Side-chain edits to a nanobody directed at the archaeal UPF0147 protein MMALV_00410

Target sequence, MMALV_00410: MADKIKQIADAMDMLAEDTSVPRNIRKGATDAKARLLDTKDAMDVRCAGAINILDDLANDPNIPLQARTLIWQIISQLETVAKGN

Starting nanobody sequence: EVQVVESGGGLVQPGGSLRLSCAASGFSASTTILAMGWYRQAPGNQHERVAIIYLAGFTRYPDSVKGRFTISRDNAKNTGYLQMNSLKSEDTAVYYCATHAIDSSGNPYEYWGQGTQVTVSS

The site is a helical face of the target, with acidic Asp55, Asp56 and Glu79, basic Arg68 and Lys83, and nonpolar Ile51, Leu65, Trp72 and Ile75. The nanobody meets it mainly through its CDR2 and CDR3 loops. All structures and binding outcomes here are computational predictions, not measurements. Numbering is sequential along each chain, and each step edits the parent sequence, meaning the best design so far.

Step 1 combines G57R and H100Y. Binder Gly57 hydrogen-bonds through its backbone to target Glu79, and binder His100 rests against target Trp72. The predicted interaction between the target and this variant suffers. Both new residues keep these contacts, which leaves the loss unexplained.

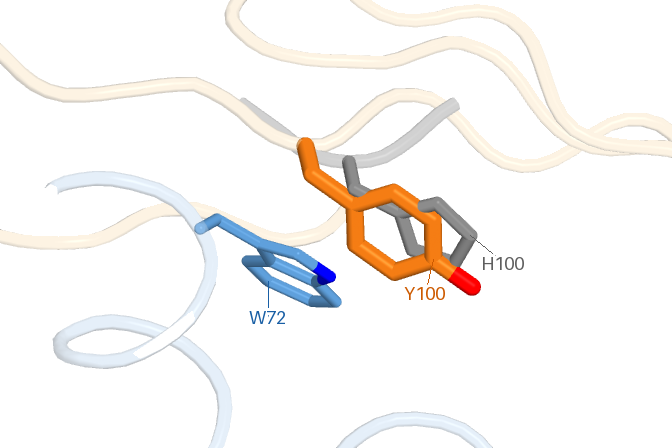
H100Y beside target Trp72, with the old side chain gray, the new one orange and the target's residues blue. In every panel, a dashed line is a polar contact in that particular model; a bond that most other predictions lack is treated as absent in the text.

Step 2 pairs I52L with R60L. Binder Ile52 grazes target Asp55, while binder Arg60 hydrogen-bonds to target Asn52 and forms salt bridges with target Asp55 and Asp56. The computed outcome for engagement of the target is a large loss. Leu60 keeps only packing against Asp55. Leaving the acidic patch without this positive partner is the likely cause, although I52L may contribute.

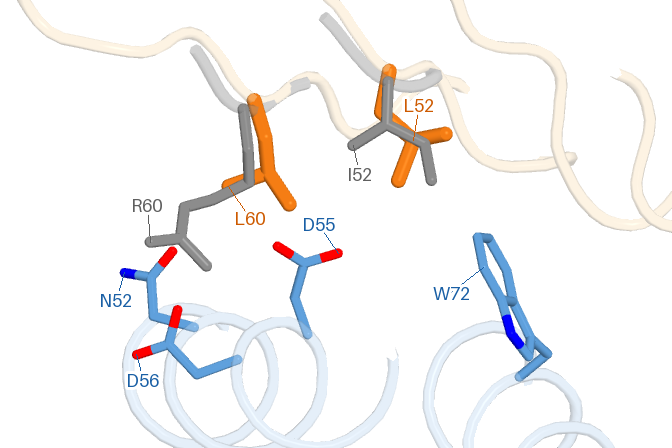
R60L and I52L with target Asn52, Asp55, Asp56 and Trp72.

Step 3 makes A56E, where the alanine touches target Glu79 and Lys83 and forms backbone hydrogen bonds with both. Incorporating A56E is predicted to leave affinity about the same, and the parent sequence stays. Glu56 trades the backbone bond to Lys83 for a salt bridge, perhaps an even exchange.

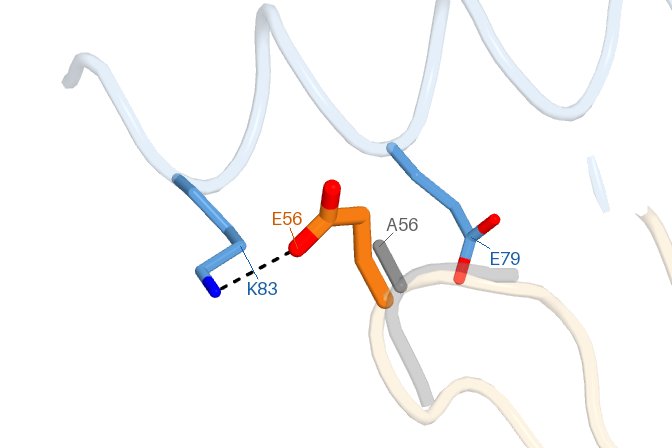
A56E with target Glu79 and Lys83.

Step 4 combines F58G and R60Y. Binder Phe58 lies against target Ala48, Ile51 and Glu79, and binder Arg60 pairs with the acidic patch. Modelled binding of this variant is weaker than that of the parent sequence. Gly58 retains only a backbone bond to Glu79, while Tyr60 touches target Ile51 and Asp55 without salt bridges. Losing either the ring at 58 or the charge at 60 could be responsible.

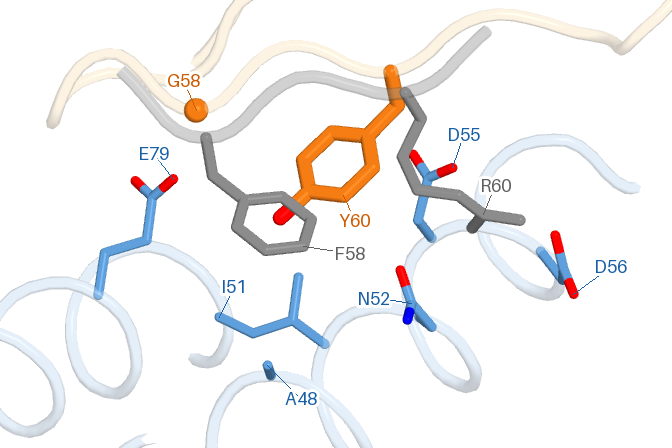
R60Y and F58G with target Ala48, Ile51, Asp55, Asp56 and Glu79.

Step 5 introduces I52H and A56N, replacing the isoleucine near target Asp55 and the alanine against target Glu79 and Lys83. The predicted interaction suffers greatly. The complex cannot be modelled reliably, so no contacts are available to explain why.

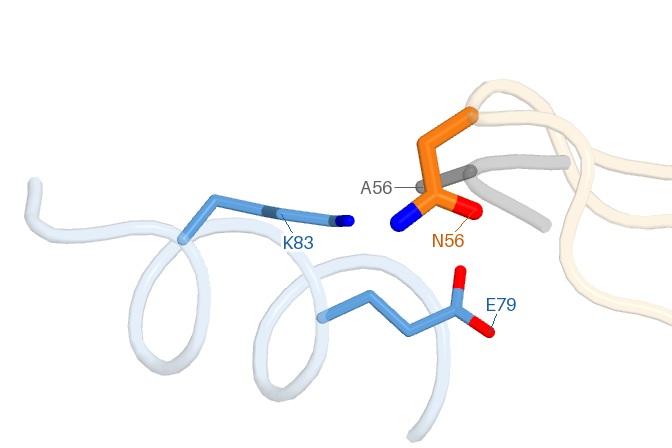
A56N with target Glu79 and Lys83.

Step 6 pairs Y54A with F58R. Binder Tyr54 hydrogen-bonds to target Asp55 and touches target Ile75, while binder Phe58 covers target Ala48, Ile51 and Glu79. The expected outcome for engagement is a loss. Ala54 makes little contact, and Arg58 touches Ile51 and forms a salt bridge with Glu79. Binder residues 56 and 57 lose their backbone bonds to the target, suggesting that the new charge pair does not make up for a poorly seated loop.

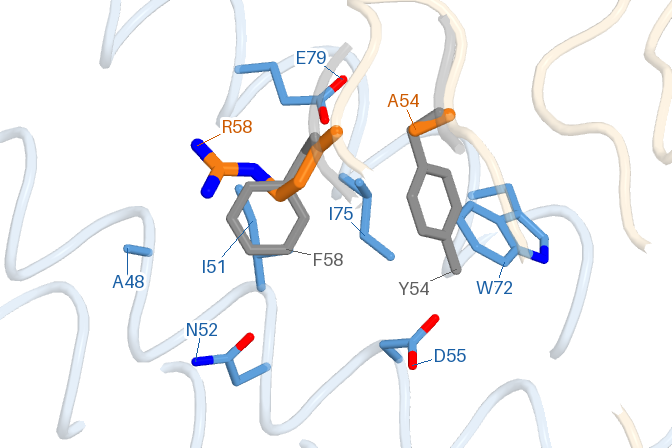
F58R and Y54A with target Ile51, Asp55, Trp72, Ile75 and Glu79.

Step 7 makes E110D, shortening the CDR3 residue that forms a salt bridge with target Arg68. Incorporating it should, by prediction, scarcely alter affinity, and it is not carried forward. Asp110 keeps the bridge, so charge may matter more than reach here.

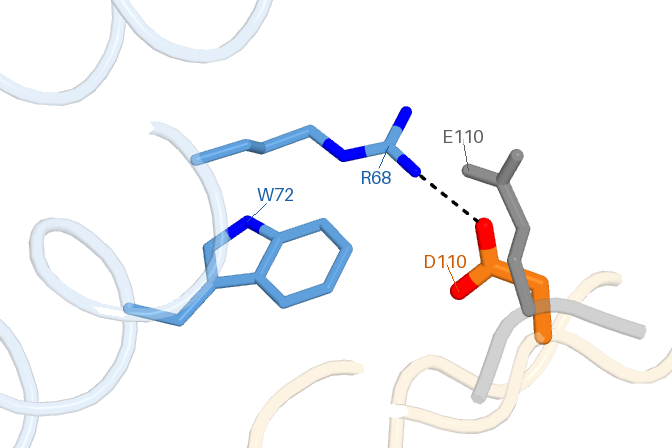
E110D with target Arg68 and Trp72.

Step 8 combines G57R and R60Y, at the glycine bonded to target Glu79 and the arginine bonded to target Asn52, Asp55 and Asp56. Computed binding is weaker than that of the parent sequence. Arg57 finds no lasting contact, and Tyr60 hydrogen-bonds to the target backbone at Ala48 and Asn52. These neutral bonds probably cannot replace the lost salt bridges and CDR2 backbone bonds.

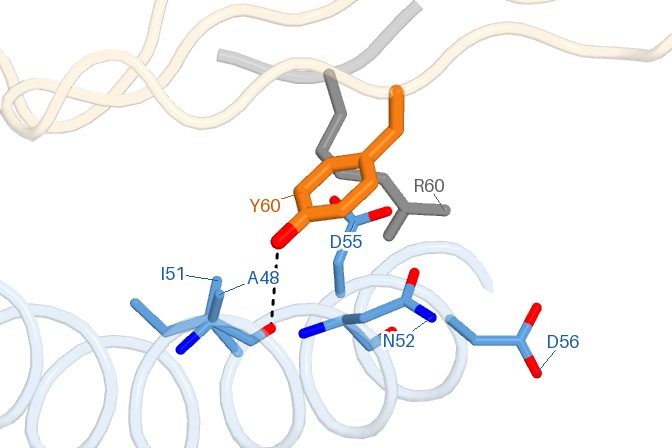
R60Y with target Ala48, Ile51, Asn52, Asp55 and Asp56.

Step 9 introduces P108E and E110F in CDR3. The proline leans on target Leu65 and Thr69, and the glutamate pairs with target Arg68. The modelled interaction suffers severely. No dependable arrangement of the complex emerges, so blaming the removal of that charge pair is conjecture.

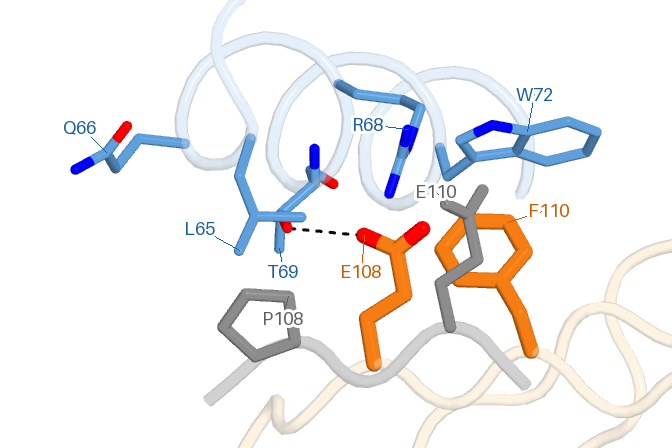
P108E and E110F with target Leu65, Arg68 and Thr69.

Step 10 makes Y54K, at the tyrosine contacting target Asp55 and Ile75. The predicted outcome for engagement is a loss. Lys54 forms a salt bridge with Asp55 and lies along target Trp72, Ile75 and Glu79, but binder Gly57 and Phe58 lose their backbone bonds to Glu79. Again, a new charge pair seems to come at the expense of the loop's fit.

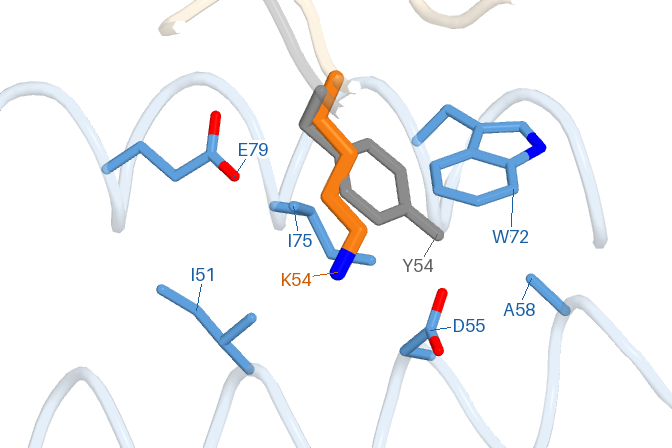
Y54K with target Asp55, Trp72, Ile75 and Glu79.

Step 11 makes R60K, at the arginine engaging target Asn52, Asp55 and Asp56. Incorporating R60K is predicted to boost affinity, and the variant becomes the parent sequence. Lys60 preserves the hydrogen bonds and salt bridges, with less packing. Together with the leucine and tyrosine variants, this suggests a need for positive charge, although the contacts do not show why lysine outdoes arginine.

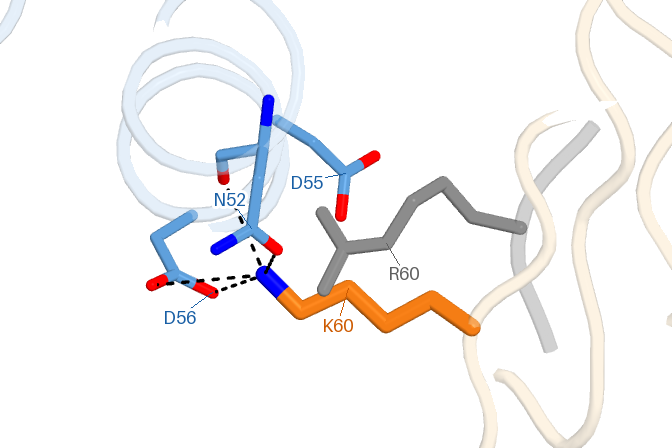
R60K with target Asn52, Asp55 and Asp56.

Step 12 pairs A35P with Y54F. In the new parent sequence, Ala35 of CDR1 touches target Trp72, while binder Tyr54 sits among target Ile51, Trp72, Ile75 and Glu79 and hydrogen-bonds to target Asp55. Predicted binding is far weaker than that of the parent sequence. Most packing survives, but Phe54 lacks the hydrogen bond, and binder Lys60 loses its bridge to target Asp56. Either the missing hydroxyl on a still bulky ring or backbone strain from proline could be at fault.

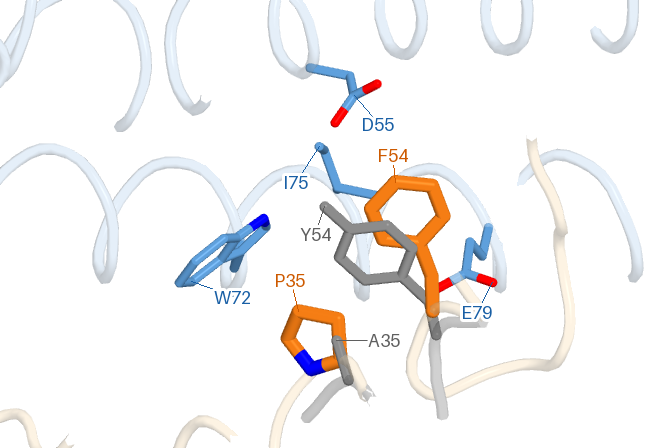
Y54F and A35P with target Asp55, Trp72, Ile75 and Glu79, the old binder overlaid on the new pose.

Step 13 makes F58W, at a phenylalanine that now rests on target Asn52. The computed interaction suffers greatly. Trp58 reaches target Ala48, Ile51 and Glu79, while binder Lys60 loses its bond to the target Asn52 backbone. The larger ring may fit poorly alongside binder Tyr54, though the contacts hardly explain so large a loss.

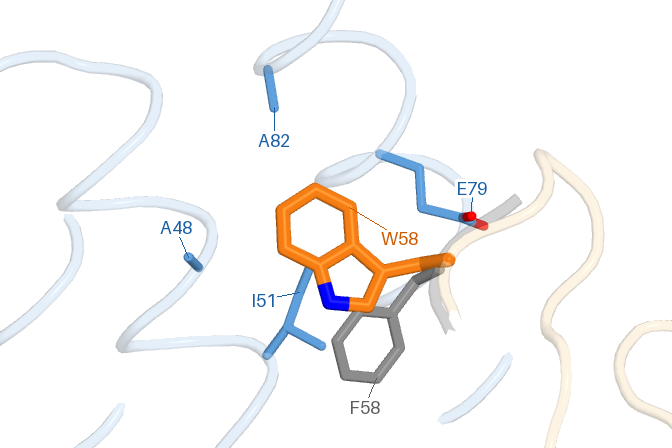
F58W with target Ala48, Ile51, Glu79 and Ala82, the old binder overlaid on the new pose.

Step 14 combines Y54A and P108G, removing the broadly contacting tyrosine bonded to target Asp55 and the proline against target Thr69. The predicted outcome for engagement is an improvement, and both edits join the parent sequence. Ala54 touches target Trp72, and Gly108 only brushes the surface. Binder Ile52, Phe58 and Glu110 gain contacts with target Trp72, Asp55 and Leu65, respectively. Smaller residues may let their neighbors settle closer, but neither edit can be credited alone.

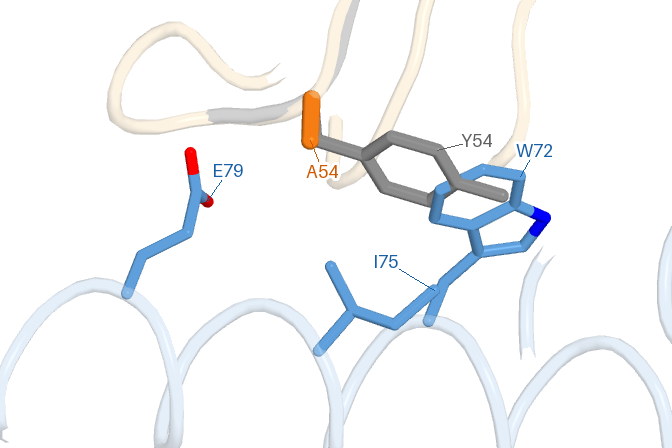
Y54A with target Trp72, Ile75 and Glu79, the old binder overlaid on the new pose.

Step 15 introduces L55D and G108A. The leucine skims target Ser76 and Glu79, and the glycine skims target Leu65 and Thr69. Incorporating these edits is expected to reduce affinity. Ala108 adds packing and Asp55 of the binder hydrogen-bonds to Ser76, but this aspartate lies close to Glu79, and binder Lys60 loses its bridge to target Asp56. Repulsion between like charges plausibly outweighs the gains.

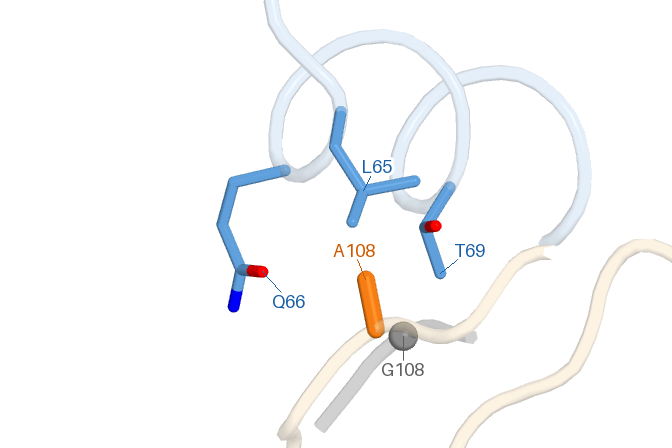
G108A with target Leu65, Gln66 and Thr69.

Step 16 pairs F58W with I102V. Binder Phe58 now contacts target Ile51, Asp55 and Glu79, and Ile102 of CDR3 contacts target Thr69 and Gln73. The predicted interaction benefits, and both edits are carried forward. Val102 keeps the same partners, Trp58 additionally reaches target Trp72, and binder Leu55 regains a backbone bond to Glu79. The contrast with step 13 suggests that Y54A makes room for tryptophan, although I102V and P108G also distinguish the two variants.

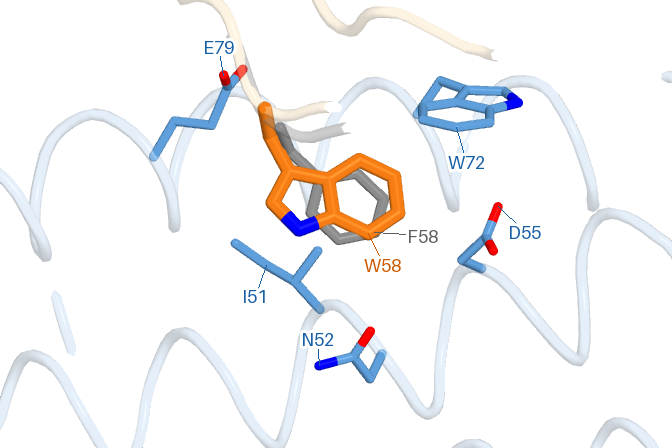
F58W with target Ile51, Asp55, Trp72 and Glu79.

Step 17 combines I52F and G57H, at the isoleucine against target Trp72 and the glycine bonded to target Glu79. Modelled binding is far weaker than that of the parent sequence. Both contacts persist, but binder Trp58 loses touch with Trp72, and binder Glu110 loses packing against target Leu65 and Arg68. The added bulk may push neighboring residues out of place.

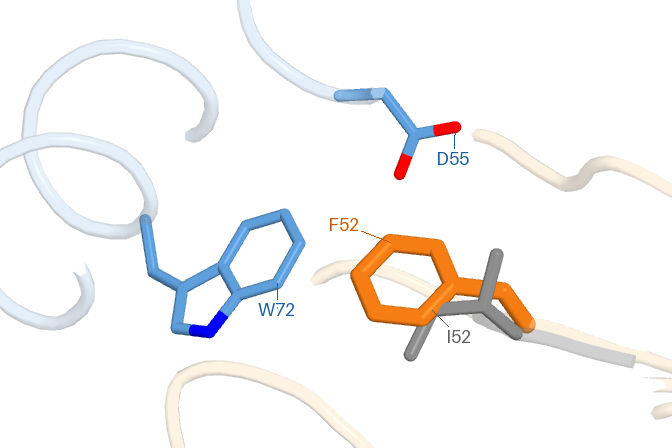
I52F with target Asp55 and Trp72.

The best design overall comes from step 16. It carries Y54A, F58W, R60K, I102V and P108G, and is predicted to bind far better than the starting nanobody.

Final sequence: EVQVVESGGGLVQPGGSLRLSCAASGFSASTTILAMGWYRQAPGNQHERVAIIALAGWTKYPDSVKGRFTISRDNAKNTGYLQMNSLKSEDTAVYYCATHAVDSSGNGYEYWGQGTQVTVSS

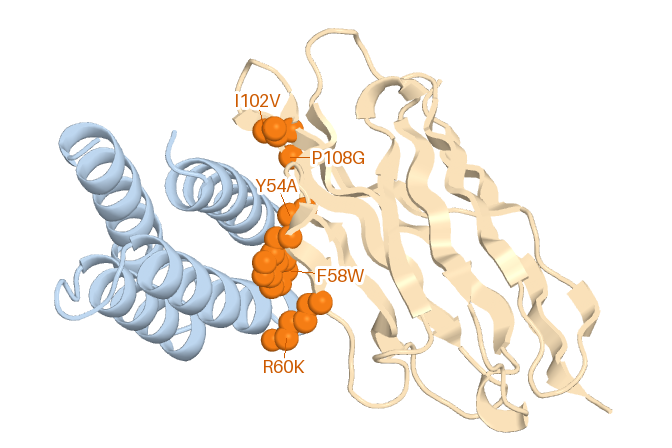
The final complex, with the target pale blue, the binder pale orange and side chains that differ from the start as orange spheres.

The predictions favor a binder that meets target Asp55 and Asp56 with positive charge, preferably lysine at position 60, accompanied by framework Arg49 at Asp55. They favor a CDR2 backbone, across positions 55 to 58, that stays hydrogen-bonded to target Glu79, with glycine retained at 57. In the best design, target Trp72 is surrounded by binder Leu34, Ala35, Ile52, Ala54, Trp58 and His100. Position 58 appears to need an aromatic ring, with tryptophan favored only in a design that has a small residue at 54. In CDR3, valine at 102 and glycine at 108 suit the surface around target Thr69, and either acidic residue at 110 can pair with target Arg68.

The predictions disfavor designs with a neutral residue at binder position 60, an acid at 55, lysine at 54, proline at 35, rings at 52 or large side chains at 57, although most of this evidence comes from paired edits. They also argue against gaining a salt bridge at the cost of the CDR2 backbone bonds to target Glu79.